# Side-chain substitutions in a nanobody against ribonuclease VapC

The target is ribonuclease VapC from Actinomycetota: MNDYVIDASALVLALAGKTKAADRLRARLPGMRRHAPHLIDAEVGNVLRRHELAGLISTREAETAVRVASLLIDDRYPHVGILARRAWTLRHAMTFYDALYVALASNLDIPLLTGDARLSRAPGLICQAELV

The starting nanobody, numbered sequentially along its chain, is: QVQLVETGGGLVQPGGSLRLSCTASGFTFSQRGMNWVRQAPGKGLEWLSGIIGNGSTTYYADSVKGRFTISRDNAKNTLYLQMNSLQPDDTAVYFCAKKARPSLDFELTRENYIWGQGTQVTVSS

Modelled complex:
């Protein structure tokens, strides 16, 4: 069982992506345990909203993805206290939202799955990141 | 099963140096952070140093910063601790350690960490 922190960009790729990268990621899901801050649920909803509005997915696809999204997260973490404090130390290198995922991955000592290339190559990253 | 084996301890005079090694098996070494911890006679466990899985970021306790250097060779599944300027109060059993599970509990317990048998370092005239 491989443990990962997953962010909204990677989760939406798994839920609604139509590329070979999305197919490869979906094939990995059965062997994976996925961790995220509670924030993941709001961020996924917002990403799916933007994709539908841009015509990248249909209304039906978006509605299905919203229902399934919560089922794909195995462990959720409150993002006050230790995670917020750790994320705050990263504020000069990334957004606070990204910092919550990075801080969680660092604290759990597991890699971060992200669809964001800028995050995956950020200098001084305190966790390992895997670009999907 | 996770297995960690520490080697390289021994007797050294004050001011001397030693290099400890830890050979790891039973997990994907390059994906996991590793730590060095020690236990001096009659004392509790002390965390010394950590390194992330790809080796790019290292951490040190104030007590060893500047004297000890953590590194790893992921091709050999091996963790290292270079210890310089050793003093008698560095005398301890040294362990390499891995988090046992993804958790926000950092207390140095056998529930939270997996350790090897340790290697004895003795600093004495």
């Amino acid at each position: 069982m491989n443990d990962y922190v997953i962010d909204a960009s990677a989760l939406v790729l798994a839920l609604a992506g139509k590329t070979k990268a999305a197919d490869r990621l979906r094939a990995r899901l059965p062997g994976m345990r996925r961790h995220a801050p509670h924030l993941i649920d709001a961020e996924v909803g917002n990403v799916l909203r933007r994709h539908e509005l841009a015509g990248l997915i249909s209304t039906r696809e978006a509605e299905t993805a919203v229902r399934v999204a919560s089922l794909l997260i195995d462990d959720r973490y409150p993002h006050v206290g230790i995670l917020a404090r750790r994320a705050w130390t990263l504020r000069h290198a990334m957004t606070f939202y990204d910092a919550l995922y990075v801080a969680l991955a660092s604290n759990l000592d597991i890699p971060l799955l992200t669809g964001d290339a800028r995050l995956s190559r950020a200098p001084g990253l305190i966790c390992q990141a895997e670009l999907v | 099963q996770v297995q960690l084996v520490e080697t390289g301890g021994g007797l050294v005079q004050p001011g001397g140096s030693l290099r400890l090694s830890c050979t790891a098996s039973g997990f994907t070494f390059s994906q996991r952070g590793m730590n060095w911890v020690r236990q001096a006679p009659g004392k509790g466990l002390e965390w010394l140093s950590g390194i992330i899985g790809n080796g790019s970021t290292t951490y040190y306790a104030d007590s060893v910063k500047g004297r000890f250097t953590i590194s790893r060779d992921n091709a050999k599944n091996t963790l290292y601790l270079q210890m310089n300027s050793l003093q008698p109060d560095d005398t301890a059993v040294y362990f390499c350690a891995k988090k046992a599970r993804p958790s926000l509990d950092f207390e140095l317990t056998r529930e939270n960490y997996i350790w090897g048998q340790g290697t004895q370092v003795t600093v004495s005239s």

None of these binders has been made or tested, and all structures and binding effects are predictions.

## 1. G53I+N54W

The G53I+N54W variant is predicted to bind less tightly than the starting nanobody, which remains the working design. In the binder's CDR2, Gly53 originally grazes target Gln128, while Asn54 rests against that residue and makes a backbone hydrogen bond to it. The variant has no reliable bound pose. Two bulky side chains may crowd this spot, but their effects cannot be separated.

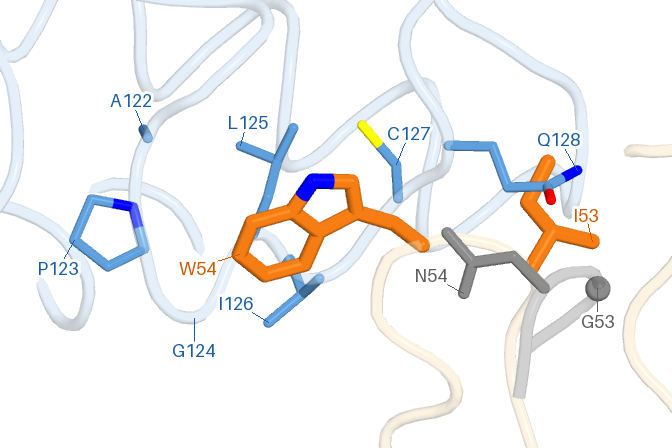
G53I+N54W overlaid on the earlier pose beside target residues Ala122 to Gln128, with old side chains gray, new ones orange and target residues blue. Each close-up shows one of several predicted models, with close polar atoms joined by dashes; the text goes by what most predictions agree on, which may be fewer bonds.

## 2. S103T+F106R

With S103T+F106R in CDR3, the result is a tighter predicted binder, and it becomes the working design. Binder residue 103 only brushes target Asn107 and Leu108, whether serine or threonine. Binder Phe106 lies against target Ile82 and Asn107, whereas its replacement sits near target Arg86, a meeting of like charges that does not explain the gain.

The benefit may arise elsewhere: binder Gln31 gains a hydrogen bond to target Tyr4, binder Lys99 gains one to the backbone of target Asn107, and binder Leu104 reaches target Leu83. Neither substitution can be credited alone.

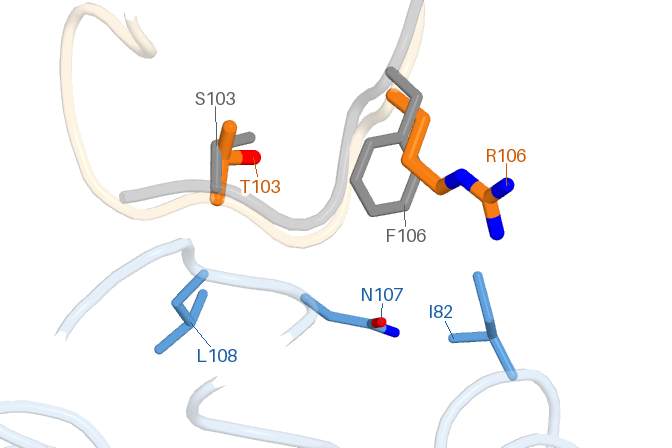
S103T+F106R with target Ile82, Asn107 and Leu108.

## 3. G53N

Under G53N, predicted binding is worse, so the working design keeps Gly53. The new asparagine lies against target Gln128 and hydrogen-bonds to it, but neighboring binder Asn54 loses its backbone hydrogen bond to the same residue. Binder Gly33 also switches to a purely backbone bond with target Asp109. The added contact apparently costs more than it brings.

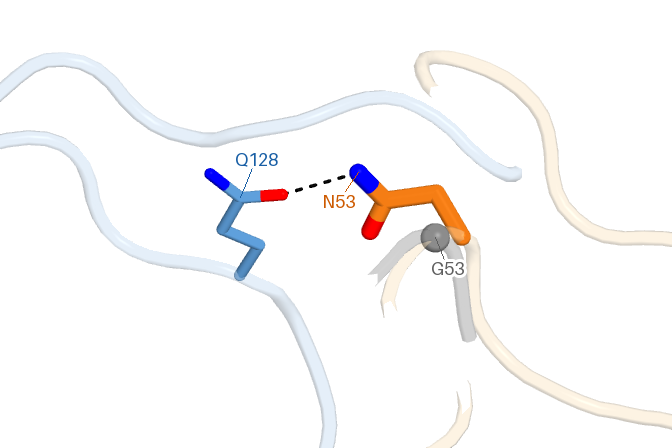
G53N beside target Gln128.

## 4. G53H+P102D

Of the working design and the G53H+P102D variant, the better predicted binder is the working design, by far. Pro102 in the binder's CDR3 normally nestles against target Asp3, His35 and Leu108, and the variant cannot be placed with confidence. An aspartate here could be repelled by target Asp3, and histidine at binder position 53 could crowd target Gln128.

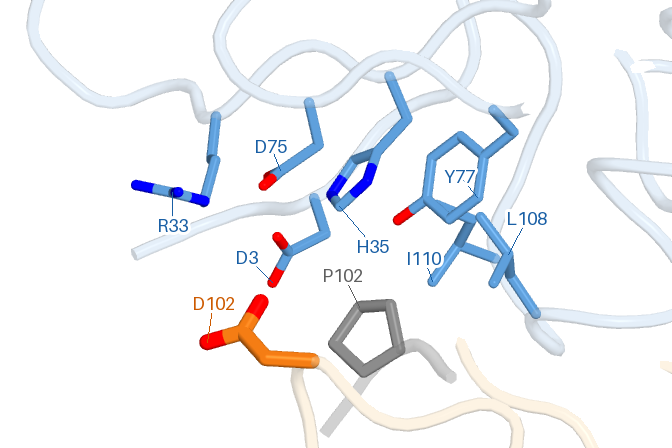
P102D overlaid on the earlier pose, among target residues including Asp3, His35, Leu108 and Ile110.

## 5. T103N+L104Y

Given T103N+L104Y, the variant is expected to fall far short of the working design in binding. Binder Thr103 has little contact to lose, but Leu104 sits against a largely hydrophobic patch of target Tyr77, Leu83 and Leu108. No dependable pose emerges for the variant. Tyrosine may be too large or rigid for the patch, though an effect of the new asparagine cannot be excluded.

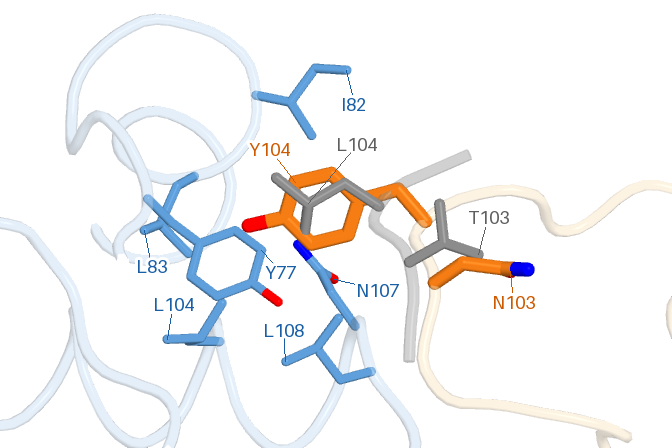
T103N+L104Y with target residues including Tyr77, Leu83, Asn107 and Leu108.

## 6. G53S+L104F

The G53S+L104F variant is predicted to lose a great deal of affinity and is set aside. Its placement is uncertain, so no new contacts can be assigned. A second aromatic residue at binder position 104 suggests that the patch around target Tyr77 prefers an aliphatic side chain. However, the variant also replaces binder Gly53, which is sensitive on its own.

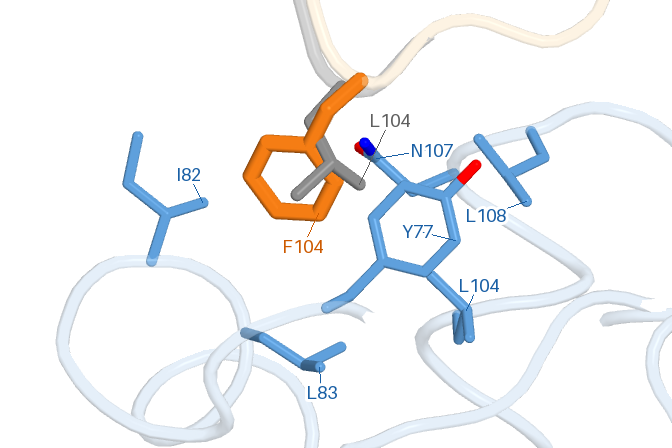
L104F with target residues including Tyr77, Ile82, Leu83 and Leu108.

## 7. Q31R

The Q31R variant is computed to bind about as tightly as the working design, which retains Gln31. In the binder's CDR1, arginine preserves the hydrogen bond to target Tyr4 and also leans against that residue. Either long polar side chain seems able to supply the bond, and the extra contact brings no evident advantage.

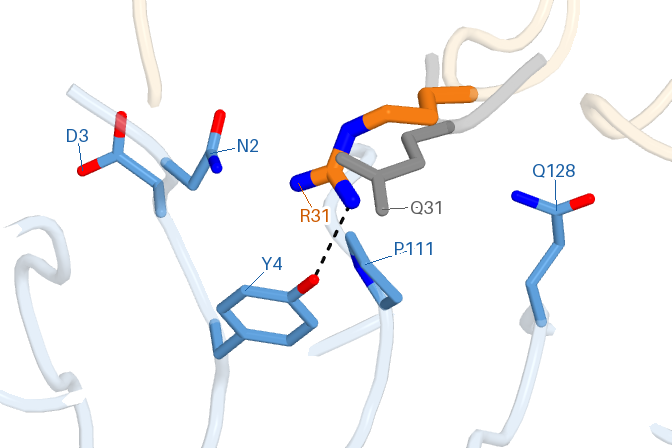
Q31R with target Asn2, Asp3, Tyr4, Pro111 and Gln128.

## 8. N54M+L104V

With N54M+L104V, the result is about as tight a predicted binder as the working design, and neither substitution is kept. Binder Met54 retains both the backbone hydrogen bond and the close contact with target Gln128. The shorter binder Val104 trades target Tyr77, Leu83 and Leu108 for Ile82 and a backbone hydrogen bond to Asn107.

Elsewhere, binder Asn35 gains a hydrogen bond to target Asp109 and binder Tyr59 meets target Ile126, while binder Pro102 loses target Asp3 and Leu108. These gains and losses plausibly cancel.

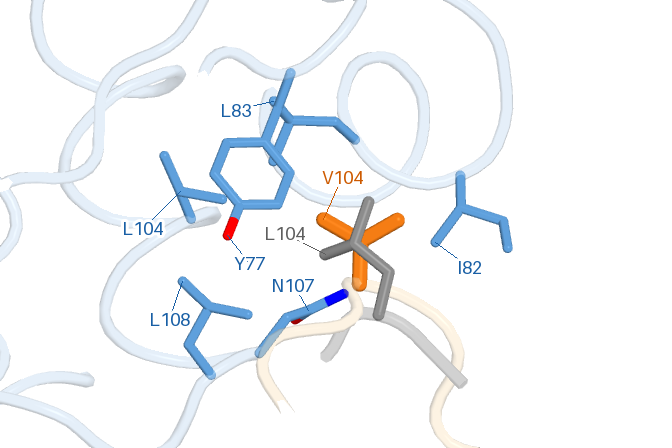
L104V with target residues including Tyr77, Ile82, Asn107 and Leu108.

## 9. S30P+R106W

Under S30P+R106W, modelled binding is worse, and the working design stands. Binder Ser30 has a backbone hydrogen bond to target Gln128, which proline, with its constrained ring and no amide hydrogen, might disturb. Tryptophan removes the like charge near target Arg86 but adds bulk. Without a trustworthy pose for the variant, the cause remains open.

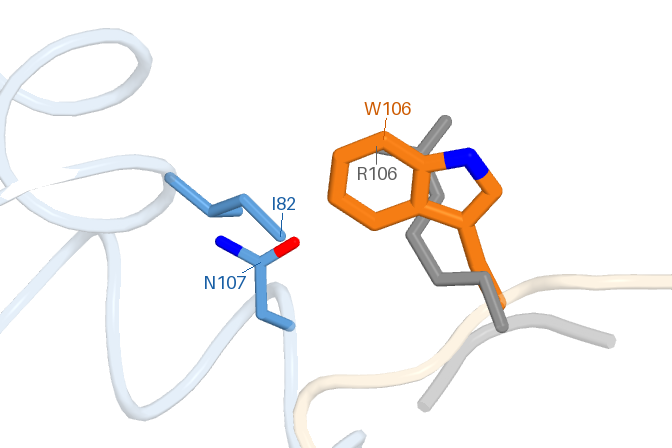
R106W with target Ile82 and Asn107.

## 10. I52N+P102L

Between the working design and the I52N+P102L variant, the prediction favors the working design. Binder Ile52 skims target residues Leu125 to Gln128, and asparagine skims only the last two. Binder Leu102 keeps proline's contacts with target Asp3 and Leu108 but loses His35.

Binder Leu104 and Arg106 each gain a hydrogen bond, yet Leu104 loses contact with target Leu108, and binder Lys99 loses its bond to the backbone of target Asn107. CDR3 may fit less well overall.

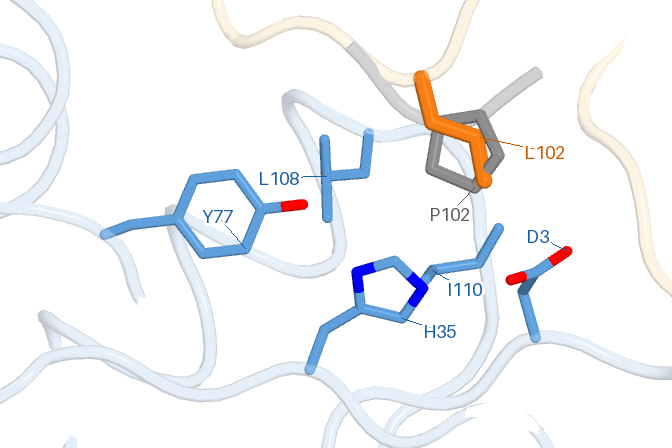
P102L with target Asp3, His35, Tyr77, Leu108 and Ile110.

## 11. I52L+P102H

Given I52L+P102H, the variant is expected to surpass the working design in binding, and it takes over that role. Binder Leu52 settles against target Ile126 and Cys127, which the differently branched isoleucine hardly reaches. Binder His102 touches target Asp3, Leu108 and Ile110, hydrogen-bonding to Asp3 and the Leu108 backbone.

Among other shifts, binder Arg32 gains a salt bridge with target Asp109 and binder Gln31 meets target Pro111, while binder Tyr59 loses a hydrogen bond to the backbone of target Ile126. This comparison alone cannot show which substitution helps.

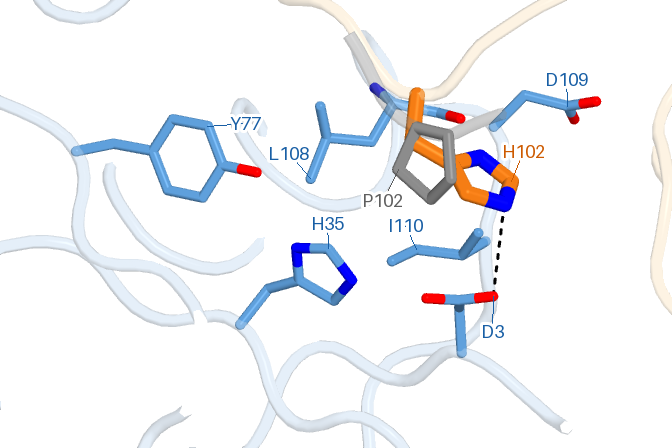
P102H with target residues including Asp3, His35, Leu108 and Ile110.

## 12. H102P

The H102P variant is predicted to gain affinity and becomes the working design. The restored proline gives up both of histidine's hydrogen bonds and rests against target His35 and Leu108. Its ring may hold CDR3 in a useful shape, and contact with target His35 may also matter.

This design differs from variant 2 only by I52L, so the predicted gain between those two belongs to binder Leu52. Histidine, despite its extra bonds, is the poorer companion for it.

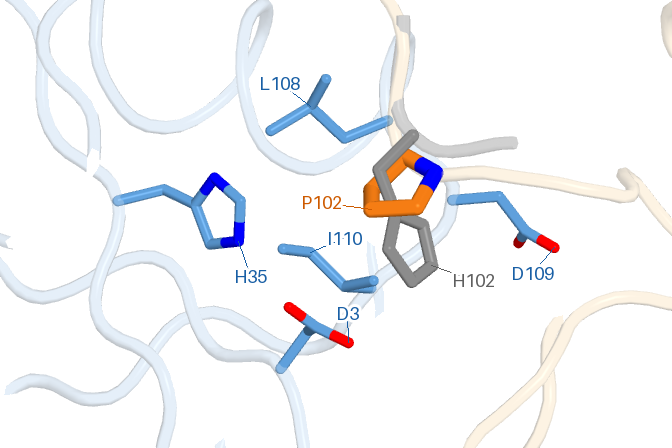
H102P with target Asp3, His35, Leu108, Asp109 and Ile110.

## 13. L52A

The L52A variant is modelled as binding less tightly than the working design, so Leu52 stays. Alanine loses the contacts with target Ile126 and Cys127 and merely grazes Gln128. Binder Thr57 now meets target Ile126, but binder Gln31 loses target Pro111, and several hydrogen bonds rearrange. This target loop seems to reward a nonpolar side chain with enough reach.

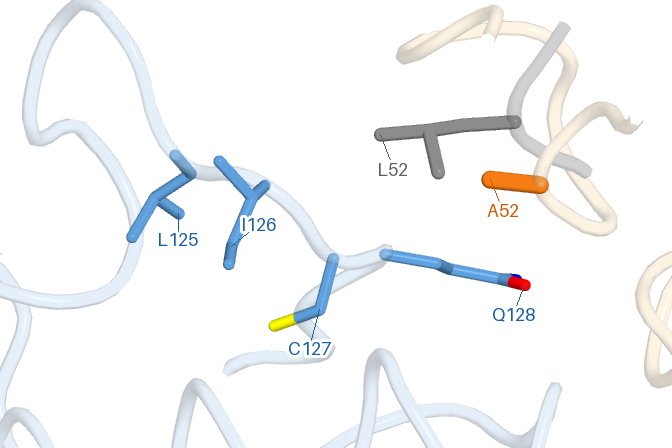
L52A with target Leu125, Ile126, Cys127 and Gln128.

## 14. Y59M+P102W

With Y59M+P102W, the result is a far looser predicted binder than the working design, and it is discarded. Beforehand, binder Tyr59 lightly touches target Leu125 and Ile126, and binder Pro102 sits against target His35 and Leu108. Neither replacement holds a consistent contact with the target. Tryptophan probably exceeds the space that proline fills, although Y59M may contribute.

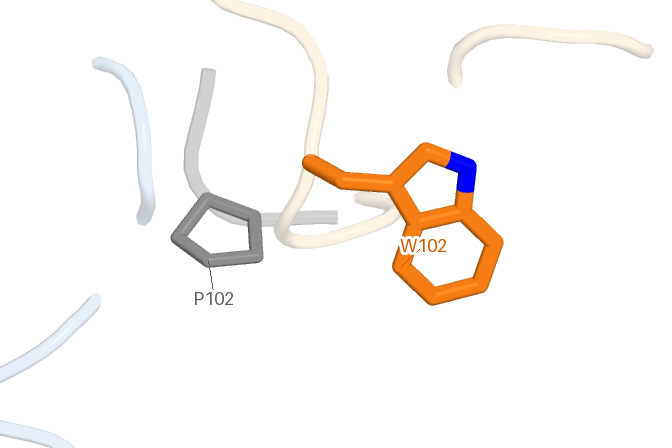
P102W with the old binder overlaid on the new pose and no target residue near enough to draw.

## 15. N54L

Under N54L, computed binding is worse, and Asn54 is retained. Leucine contacts target Ile126 instead of Gln128, giving up the backbone hydrogen bond. The losses extend to CDR1, where binder Ser30 parts from target Gln128 and binder Gln31 from target Tyr4 and Pro111. Since methionine keeps the Gln128 contacts and is tolerated in variant 8, preserving them may matter more than side-chain polarity.

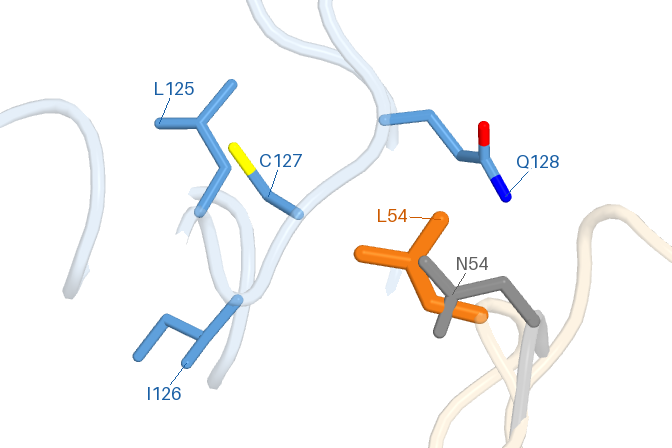
N54L with the old binder overlaid on the new pose, beside target residues Leu125 to Gln128.

## 16. S30G+N54G

Of the working design and the S30G+N54G variant, the working design is predicted to be much the better binder. Binder Ser30 and Asn54 both make backbone hydrogen bonds to target Gln128, and the variant yields no convincing pose. Glycine can form such bonds too, but it may leave both loops too flexible, and it removes the side chain at position 54 that can rest against the target.

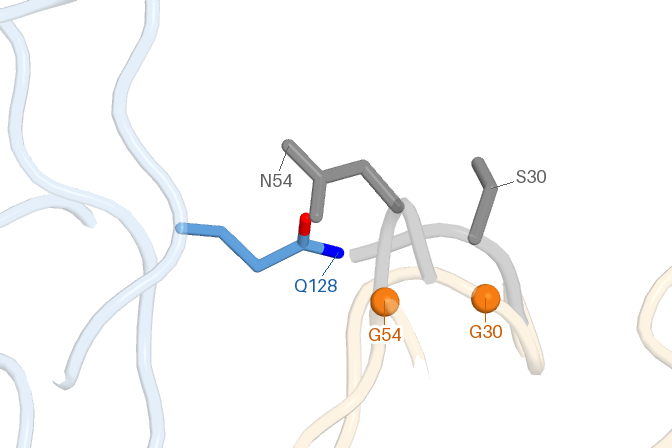
S30G+N54G beside target Gln128.

## The final design and what the target favors

The best design overall is variant 12, which carries I52L+S103T+F106R. It is predicted to bind far better than the starting nanobody, with moderate confidence in its modelled interface.

Its sequence is: QVQLVETGGGLVQPGGSLRLSCTASGFTFSQRGMNWVRQAPGKGLEWLSGILGNGSTTYYADSVKGRFTISRDNAKNTLYLQMNSLQPDDTAVYFCAKKARPTLDRELTRENYIWGQGTQVTVSS

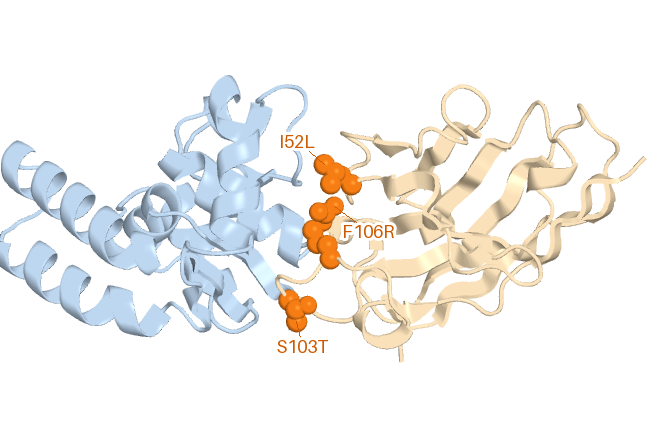
The whole final complex, with the target pale blue, the binder pale orange and the side chains that differ from the start as orange spheres.

In CDR1 and CDR2, the predictions favor an intact polar network. Binder Ser30, Gly53 and Asn54 make backbone hydrogen bonds to target Gln128, and binder Thr57 bonds to the backbone of target Leu125. Target Asp109 takes a salt bridge from binder Arg32 and a backbone bond from Gly33. Binder position 31 accepts glutamine or arginine as a partner for target Tyr4, while position 52 does best with leucine against target Ile126 and Cys127.

In CDR3, they favor compact Pro102 against target His35 and Leu108, and an aliphatic residue at 104 near target Tyr77 and Ile82, with binder Lys99 bonding to the backbone of target Asn107. Binder Thr103 and Arg106 are supported only as a pair, with the arginine lying against target Arg86 and Asn107 despite the like charge.

The predictions argue against replacing binder Gly53 or Pro102, shortening Leu52, or drawing residue 54 away from target Gln128. Aromatic residues at binder position 104 and glycines at 30 and 54 also look unfavorable, although that evidence comes only from paired substitutions.